Designing a minibinder against Mytilus glutaredoxin-2

A phenylalanine on one of the target's helices is the landmark of this site, with several aromatic side chains of the binder gathered around it. The target is mitochondrial glutaredoxin-2 from Mytilus, and the binder is an 89-residue miniprotein. All structures and binding effects here are computed rather than measured, so they may be mistaken.

Target sequence: MGSQQSSSPSQNKPPTFDTEEHKFIFDNVHNNCVTVFSKTSCIHCTNTKKLFNEIGVPYKAIEINKMESGHKVQEVLADITKQNTVPRVFVNGECIGGASDTRALHQAGQLLRMIQKCKIK

Starting binder: QISIVDEMGLSKEEEEKFYRAWFAFDREIFKKKKILTEKEAKKIFEKTFRKVVGKKLAEAVFKKNDELYEEYGYSLYRYDETEEERKNQ

A model of the two together, with the target as the first chain:
């Protein structure tokens, strides 16, 4: 008779905000200058990380395929960015897009300027 | 590590609204496809927060953000501060 009716309700309601994953994403993107949500098997993710290495910029890689809750994190990222692919790149707390977006900003000289503003005054 | 949410002591419901508002703001900035001035970014930030969390909570967020910025240089929104600063001479 160990029935405990305090267990969580059914989780089929999609509109309920998953605060834990949103907090996880928010905290990482606001406490690191560059955050890359990534999968270790993704070539575009690897090339994006390589770009940051080449310009000498530290970054936090979050390998969602290595996380127990990685699928849920990816769902939340898709909901908040409206893009379901990796990499998802954040600079100074703001999403700048994926691999091609990051490369375009770099080629335009804007990526380094955004990075230089990390830890402003 | 700084968390404005922890600093404000928000209820669970308020915390949910805060994250929705911030990510809605981030999505609006992303749609612009350019680096915004402080005035542009602040306008979008404040409009989005008032809409999503309501006026009272939004004003508390704005006040706390200003306090954390003054004390630690922390801000919820980013912009081309260098250009803005030079042009404000």
């Amino acid at each position: 008779m160990g029935s405990q009716q305090s267990s969580s309700p059914s989780q089929n309601k999609p509109p309920t905000f998953d605060t834990e994953e949103h907090k996880f994403i928010f905290d990482n993107v606001h406490n690191n200058c560059v955050t890359v949500f990534s999968k270790t098997s993704c070539i575009h993710c690897t090339n994006t990380k390589k770009l940051f290495n080449e310009i000498g910029v530290p970054y936090k890689a979050i390998e969602i395929n290595k996380m127990e809750s990685g699928h849920k994190v990816q769902e939340v990222l898709a909901d908040i960015t409206k893009q379901n692919t990796v990499p998802r790149v954040f600079v100074n707390g703001e999403c700048i897009g994926g691999a091609s977006d990051t490369r375009a900003l770099h080629q335009a000289g804007q990526l380094l300027r955004m990075i230089q503003k990390c830890k402003i005054k | 590590q700084i968390s404005i949410v922890d600093e404000m002591g928000l209820s669970k419901e308020e915390e949910e609204k805060f994250y929705r508002a911030w990510f809605a703001f981030d999505r609006e900035i992303f749609k612009k496809k350019k680096i915004l001035t402080e005035k542009e970014a602040k306008k979008i930030f404040e409009k989005t927060f008032r809409k999503v969390v309501g006026k009272k909570l939004a004003e508390a967020v704005f006040k706390k953000n200003d306090e954390l910025y003054e004390e630690y240089g922390y801000s919820l929104y980013r912009y081309d501060e260098t250009e803005e600063e030079r042009k404000n001479q």

That landmark is the target's Phe26. The binder lays its second helix across it and on toward the target strand carrying Glu94 and Cys95, with loops touching the edges of the site. Each mutant is made from, and compared with, the parent sequence, meaning the best binder so far.

1. With Trp22→Leu, Tyr74→Phe and Glu81→Tyr, the modelled complex seems more loosely bound. In the parent, Trp22 on helix 2 rests against the target's Phe26, His30 and Gly93, while the two loop residues only graze the target. The mutant has no reliable pose. Losing the broad indole ring is the likeliest cause, but the three edits cannot be separated.

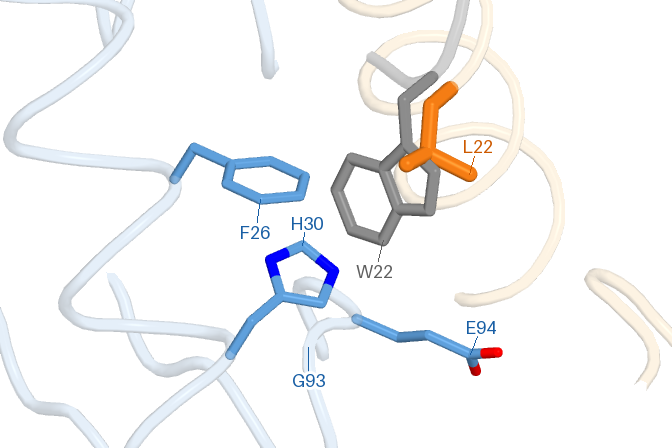
Trp22→Leu by the target's Phe26, His30, Gly93 and Glu94, with the old side chain gray, the new one orange and target residues blue. Dashes in these pictures mark polar contacts in a single prediction; the text goes by what most predictions agree on, which may be fewer bonds.

2. There is reason to expect that Arg78→His makes binding neither stronger nor weaker. Both side chains merely brush the target's Asn92 from a binder loop, so arginine's length and full charge seem dispensable here. The parent keeps Arg78.

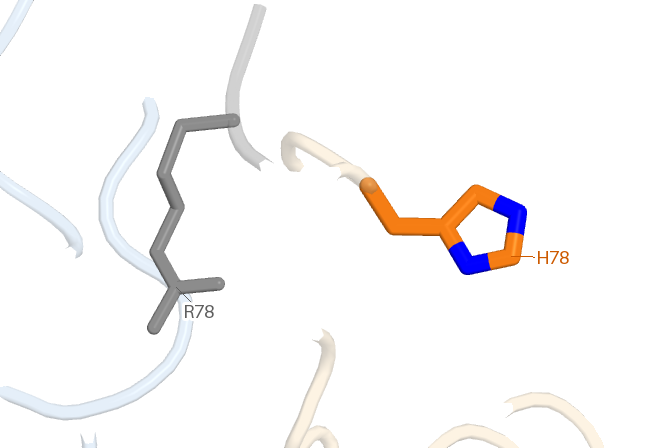
Arg78→His, with no target residue near enough to be drawn.

3. Gln1→Tyr appears, in the prediction, to impair binding. The binder's N-terminal glutamine lies against the target's Asn31, and with tyrosine the binder cannot be placed with confidence. A bulky ring may suit this polar edge less well than a flexible amide.

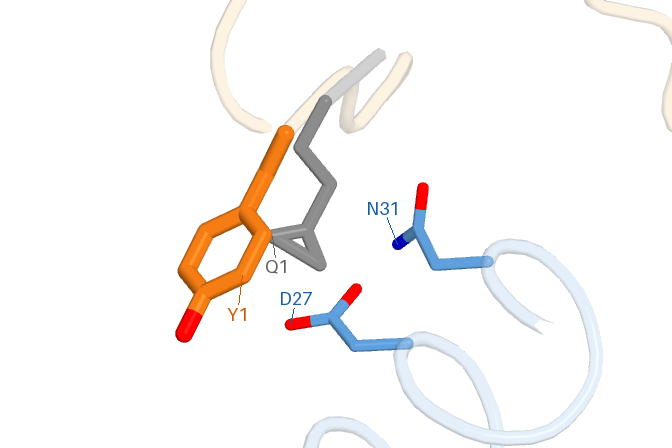
Gln1→Tyr near the target's Asp27 and Asn31.

4. The prediction places Arg78→Glu below the parent sequence. The arginine has only its slight contact with the target's Asn92 to lose, and the mutant's pose is uncertain. Since histidine is tolerated, the trouble may be the new negative charge, perhaps because the target's Glu94 is nearby.

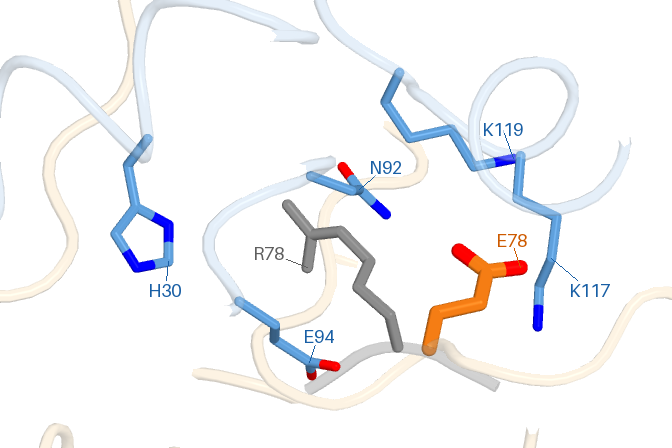
Arg78→Glu with the target's His30, Asn92, Glu94, Lys117 and Lys119.

5. The combination of Arg20→Tyr, Trp22→Gln and Ile35→Leu is predicted to reduce affinity. In the parent, Arg20 leans on the target's Phe17, Trp22 covers the patch around its Phe26, and the loop residue Ile35 meets its Gln110 and Met114. No dependable pose emerges. A polar glutamine should be a poor substitute for the indole, though either other edit could share the blame.

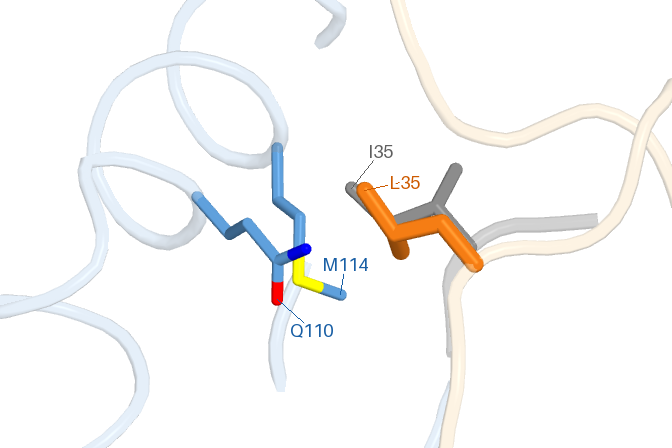
Ile35→Leu beside the target's Gln110 and Met114.

6. With Arg27→Tyr, the complex is expected to be less tightly bound. This helix 2 arginine lies along the target's Ile80 and Lys82, close to the lysine's like charge. Removing that repulsion might seem helpful, but the mutant has no well-defined pose. A rigid ring may be unable to follow the surface as the long, flexible arginine does.

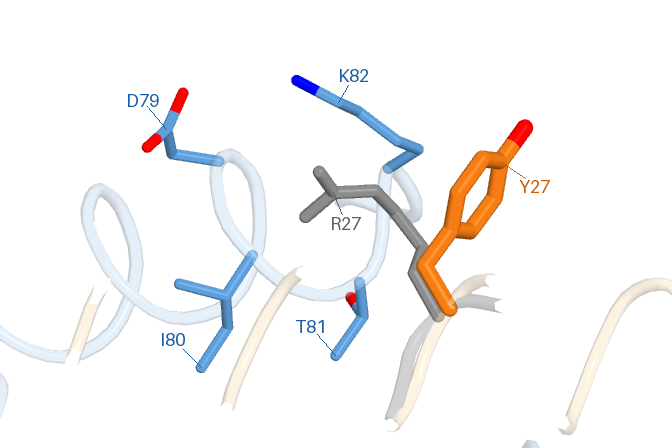
Arg27→Tyr by the target's Asp79, Ile80, Thr81 and Lys82.

7. The calculation suggests that Tyr79→Asp makes binding weaker. This loop tyrosine only skims the target's Lys117, and although aspartate could in principle pair with a lysine, the mutant's placement is unreliable. So slight a contact does not explain the loss, though this is another acid faring poorly in the same loop.

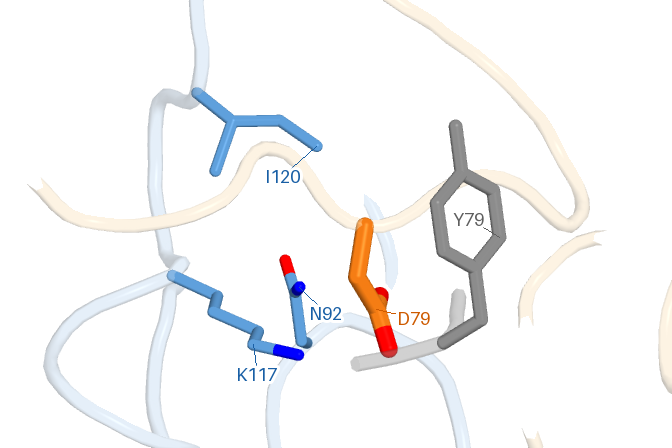
Tyr79→Asp near the target's Asn92, Lys117 and Ile120.

8. Arg78→Lys appears to have no real effect on predicted binding. Lysine keeps the positive charge of a residue that scarcely reaches the target's Asn92, which fits the idea that the acid was the problem at this position. The mutant's pose is uncertain, however, so the tie is weak evidence. Arg78 stays.

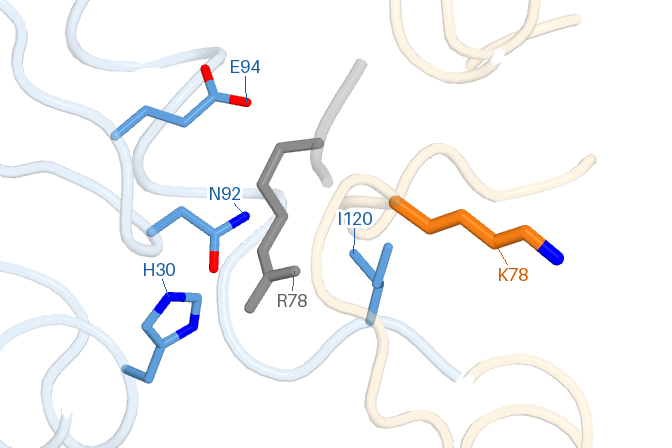
Arg78→Lys with the target's His30, Asn92, Glu94 and Ile120.

9. Asp80→Tyr comes out above the parent sequence in predicted binding. The loop aspartate sits against the target's Lys117, whereas the tyrosine only lightly touches that lysine and the target's Glu94. These contacts do not account for the gain, although removing an acid near Glu94 may help. Tyr80 is carried forward.

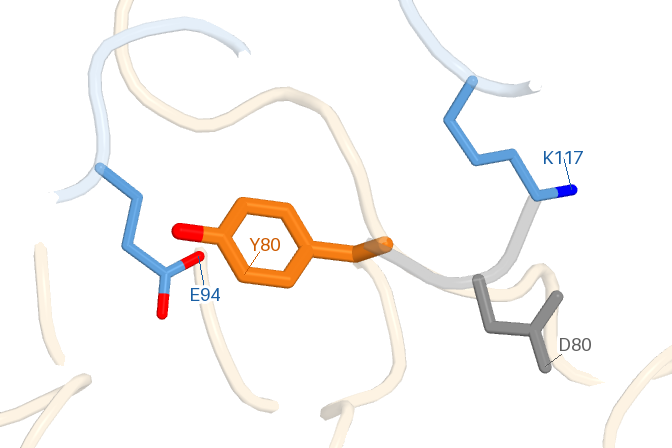
Asp80→Tyr by the target's Glu94 and Lys117.

10. Phe30→Trp is predicted to reduce affinity sharply. The phenylalanine, near the end of helix 2, packs against the target's Ile96 and Gly97, and the mutant yields no trustworthy pose. A glycine lets a ring come right up to the target's backbone, and there is probably no room for the larger indole.

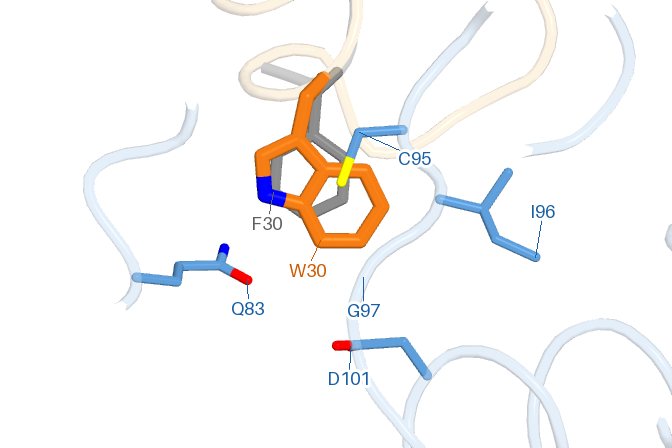
Phe30→Trp with the target's Gln83, Cys95, Ile96, Gly97 and Asp101.

11. With Phe23→Met, Ile29→Val and Tyr72→Asp, the modelled complex seems more tightly bound. On helix 2, Phe23 touches the target's His22, Ile25, Phe26 and Ile80, of which methionine keeps only Ile80. Val29 draws back from the target's Glu94, and position 72, in a loop, has no steady contact either way. Meanwhile the binder's Trp22 gains the target's Ile80, and its Phe30 loses the target's Gly97. The helix may be settling differently, but the contacts offer no clear explanation and no single edit can be credited. All three enter the parent sequence.

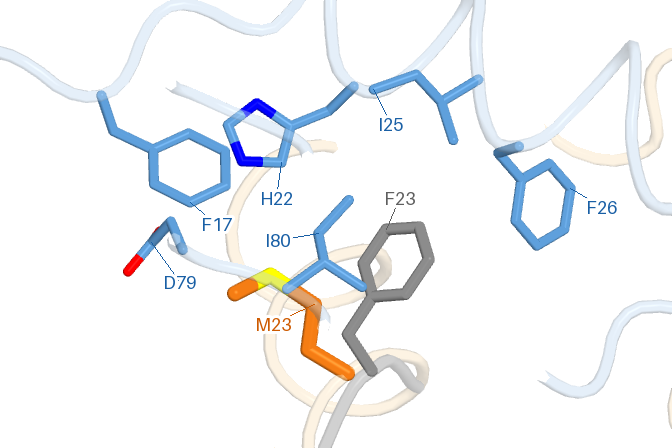
Phe23→Met among the target's Phe17, His22, Ile25, Phe26, Asp79 and Ile80.

12. There is reason to expect that Trp22→Phe makes binding much weaker. The tryptophan now spans the target's Phe26, Val29, His30 and Ile80, and with phenylalanine the pose becomes doubtful. This edit isolates the position and suggests that being aromatic is not enough: the patch seems to need the full breadth of the indole.

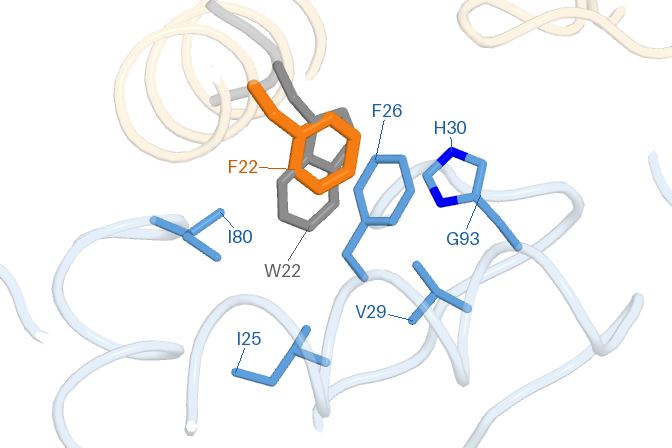
Trp22→Phe against the target's Ile25, Phe26, Val29, His30, Ile80 and Gly93.

13. Together, Gln1→Glu, Ile4→Val and Ile35→Phe appear to impair predicted binding severely. In the parent, Gln1 meets the target's Asn31, Ile4 on helix 1 packs against its Phe26, and Ile35 grazes its Gln110, Arg113 and Met114. The mutant cannot be positioned reliably. An acid near the target's Asp27, less cover for its Phe26 and a bulkier loop residue are all plausible costs, but none is tested alone.

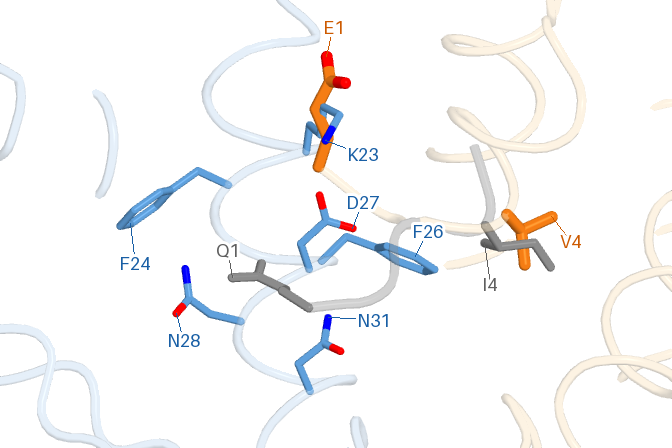
Gln1→Glu and Ile4→Val along the target's Lys23, Phe26, Asp27 and Asn31.

14. The prediction puts Asp26→Gln far above the parent sequence. In the parent, this helix 2 aspartate hardly reaches the target's Gly93 and Glu94. Glutamine packs against the target's Ile80 and Glu94, and hydrogen bonds to Glu94 and to the backbone of Gly93 and Cys95. The likely reason is that it reaches one carbon farther, sheds a charge that Glu94 would repel, and can both donate and accept hydrogen bonds at a strand edge.

Its neighbours shift too. The binder's Trp22 trades the target's Ile80 for Ile25, Met23 gains the target's Val76, and Arg27 gains the target's Asp79. The binder's Ser3 loses a hydrogen bond to the target's Lys23, and its Tyr74 leaves the target's Ile120. Gln26 is carried forward.

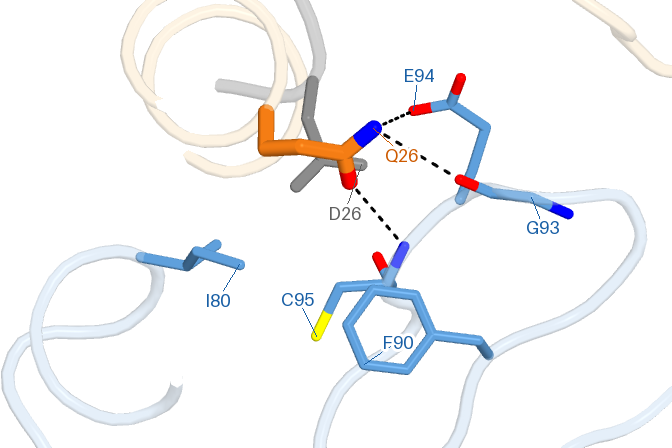
Asp26→Gln with the target's Ile80, Phe90, Gly93, Glu94 and Cys95.

15. The reversion Met23→Phe is predicted to be affinity-neutral. Methionine touches the target's His22, Val76, Asp79 and Ile80. Phenylalanine swaps Asp79 for Ile25, while the binder's Trp22 gives up that same isoleucine. Either hydrophobic side chain seems to serve, which cautions against crediting methionine for the gain in mutant 11. The parent keeps Met23.

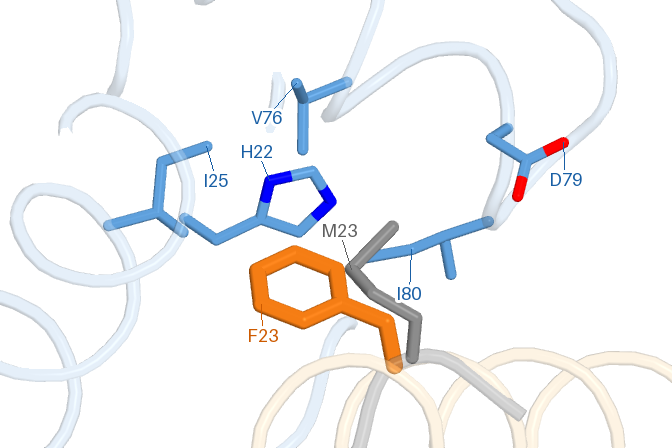
Met23→Phe among the target's His22, Ile25, Val76, Asp79 and Ile80.

16. With Phe30→Leu, the modelled complex seems just as tightly bound. Phenylalanine now lies on the target's Thr81 and Gly97, and leucine on Thr81 and Cys95. The binder's Trp22 regains the target's Ile80, and its Arg27 gains a hydrogen bond to the backbone of the target's Asp79. In exchange, Met23 loses the target's Val76 and Arg27 loses its Ile80. Given the tryptophan result, this position appears to need a moderately sized hydrophobe, aromatic or not. Phe30 stays.

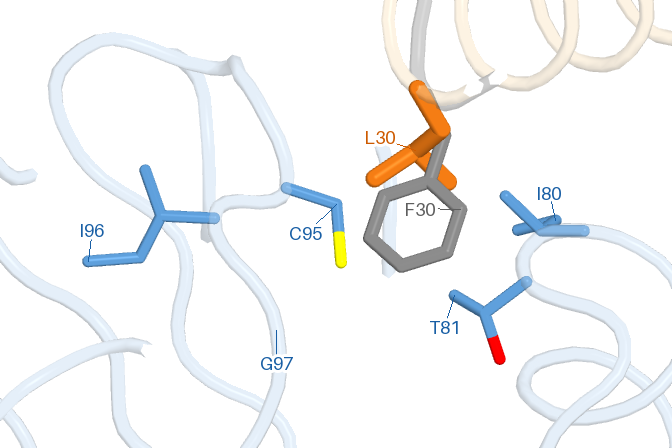
Phe30→Leu by the target's Ile80, Thr81, Cys95, Ile96 and Gly97.

17. The calculation indicates that Trp22→Arg makes binding far weaker. The indole covers the target's Ile25, Phe26, Val29 and His30, and without it no convincing pose is found. Arginine is long, but it would bring a charge onto a largely nonpolar patch, and like the other replacements it lacks the wide ring surface.

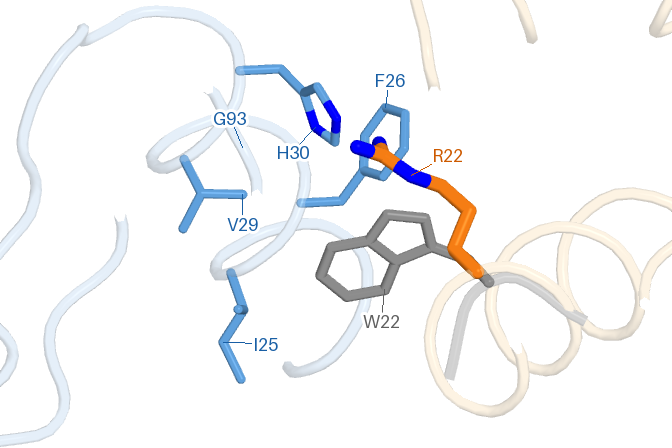
Trp22→Arg against the target's Ile25, Phe26, Val29, His30 and Gly93.

18. Tyr19→Arg appears to do great harm to predicted binding. This helix 2 tyrosine lies across the target's Thr19, His22, Lys23 and Phe26. Arginine keeps only His22 and Lys23, and the binder's Arg20 also loses the target's Phe17. The cost probably comes from losing ring packing on the target's Phe26 while putting a positive charge beside its Lys23.

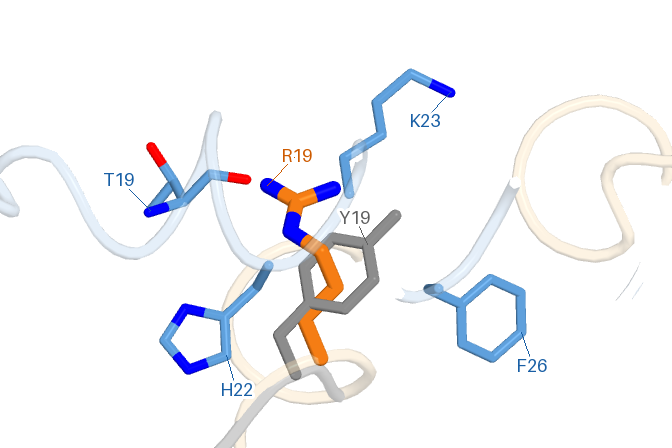
Tyr19→Arg with the target's Thr19, His22, Lys23 and Phe26.

The best design is mutant 14, which is predicted to bind far better than the start and has a confidently modelled interface. It carries Phe23→Met, Asp26→Gln, Ile29→Val, Tyr72→Asp and Asp80→Tyr.

Final binder: QISIVDEMGLSKEEEEKFYRAWMAFQREVFKKKKILTEKEAKKIFEKTFRKVVGKKLAEAVFKKNDELYEEDGYSLYRYYETEEERKNQ

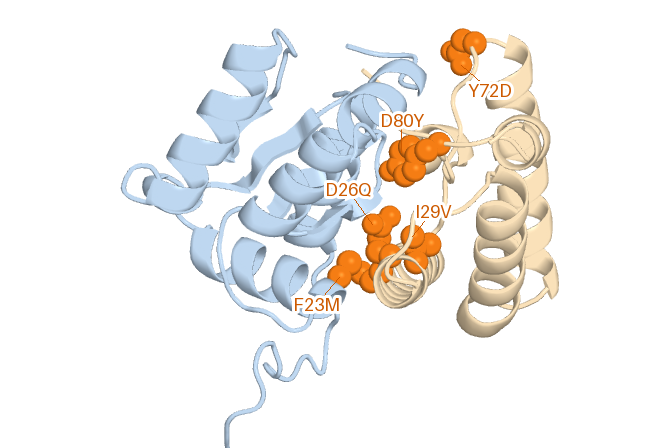
The final complex, with the target pale blue, the binder pale orange and the side chains that differ from the start as orange spheres.

For this target, the predictions favor a helix that joins nonpolar packing around the target's Phe26 to hydrogen bonding along its Gly93 to Cys95 strand. The binder's Trp22 and Tyr19 supply broad rings for the first task, with Ile4, Phe18 and Leu76 also touching that phenylalanine. Gln26 supplies a long, neutral amide for the second. Binder position 23 takes methionine or phenylalanine, and position 30 phenylalanine or leucine. At the rim, the predictions favor keeping Gln1, Arg27 and Tyr79, the last two ending up in a salt bridge with the target's Asp79 and a hydrogen bond with its Glu94, respectively. They argue against smaller or charged replacements for Trp22, arginine at 19, tryptophan at 30, tyrosine at 1 or 27, and acids at binder positions 26 and 78 to 80, near the target's Glu94.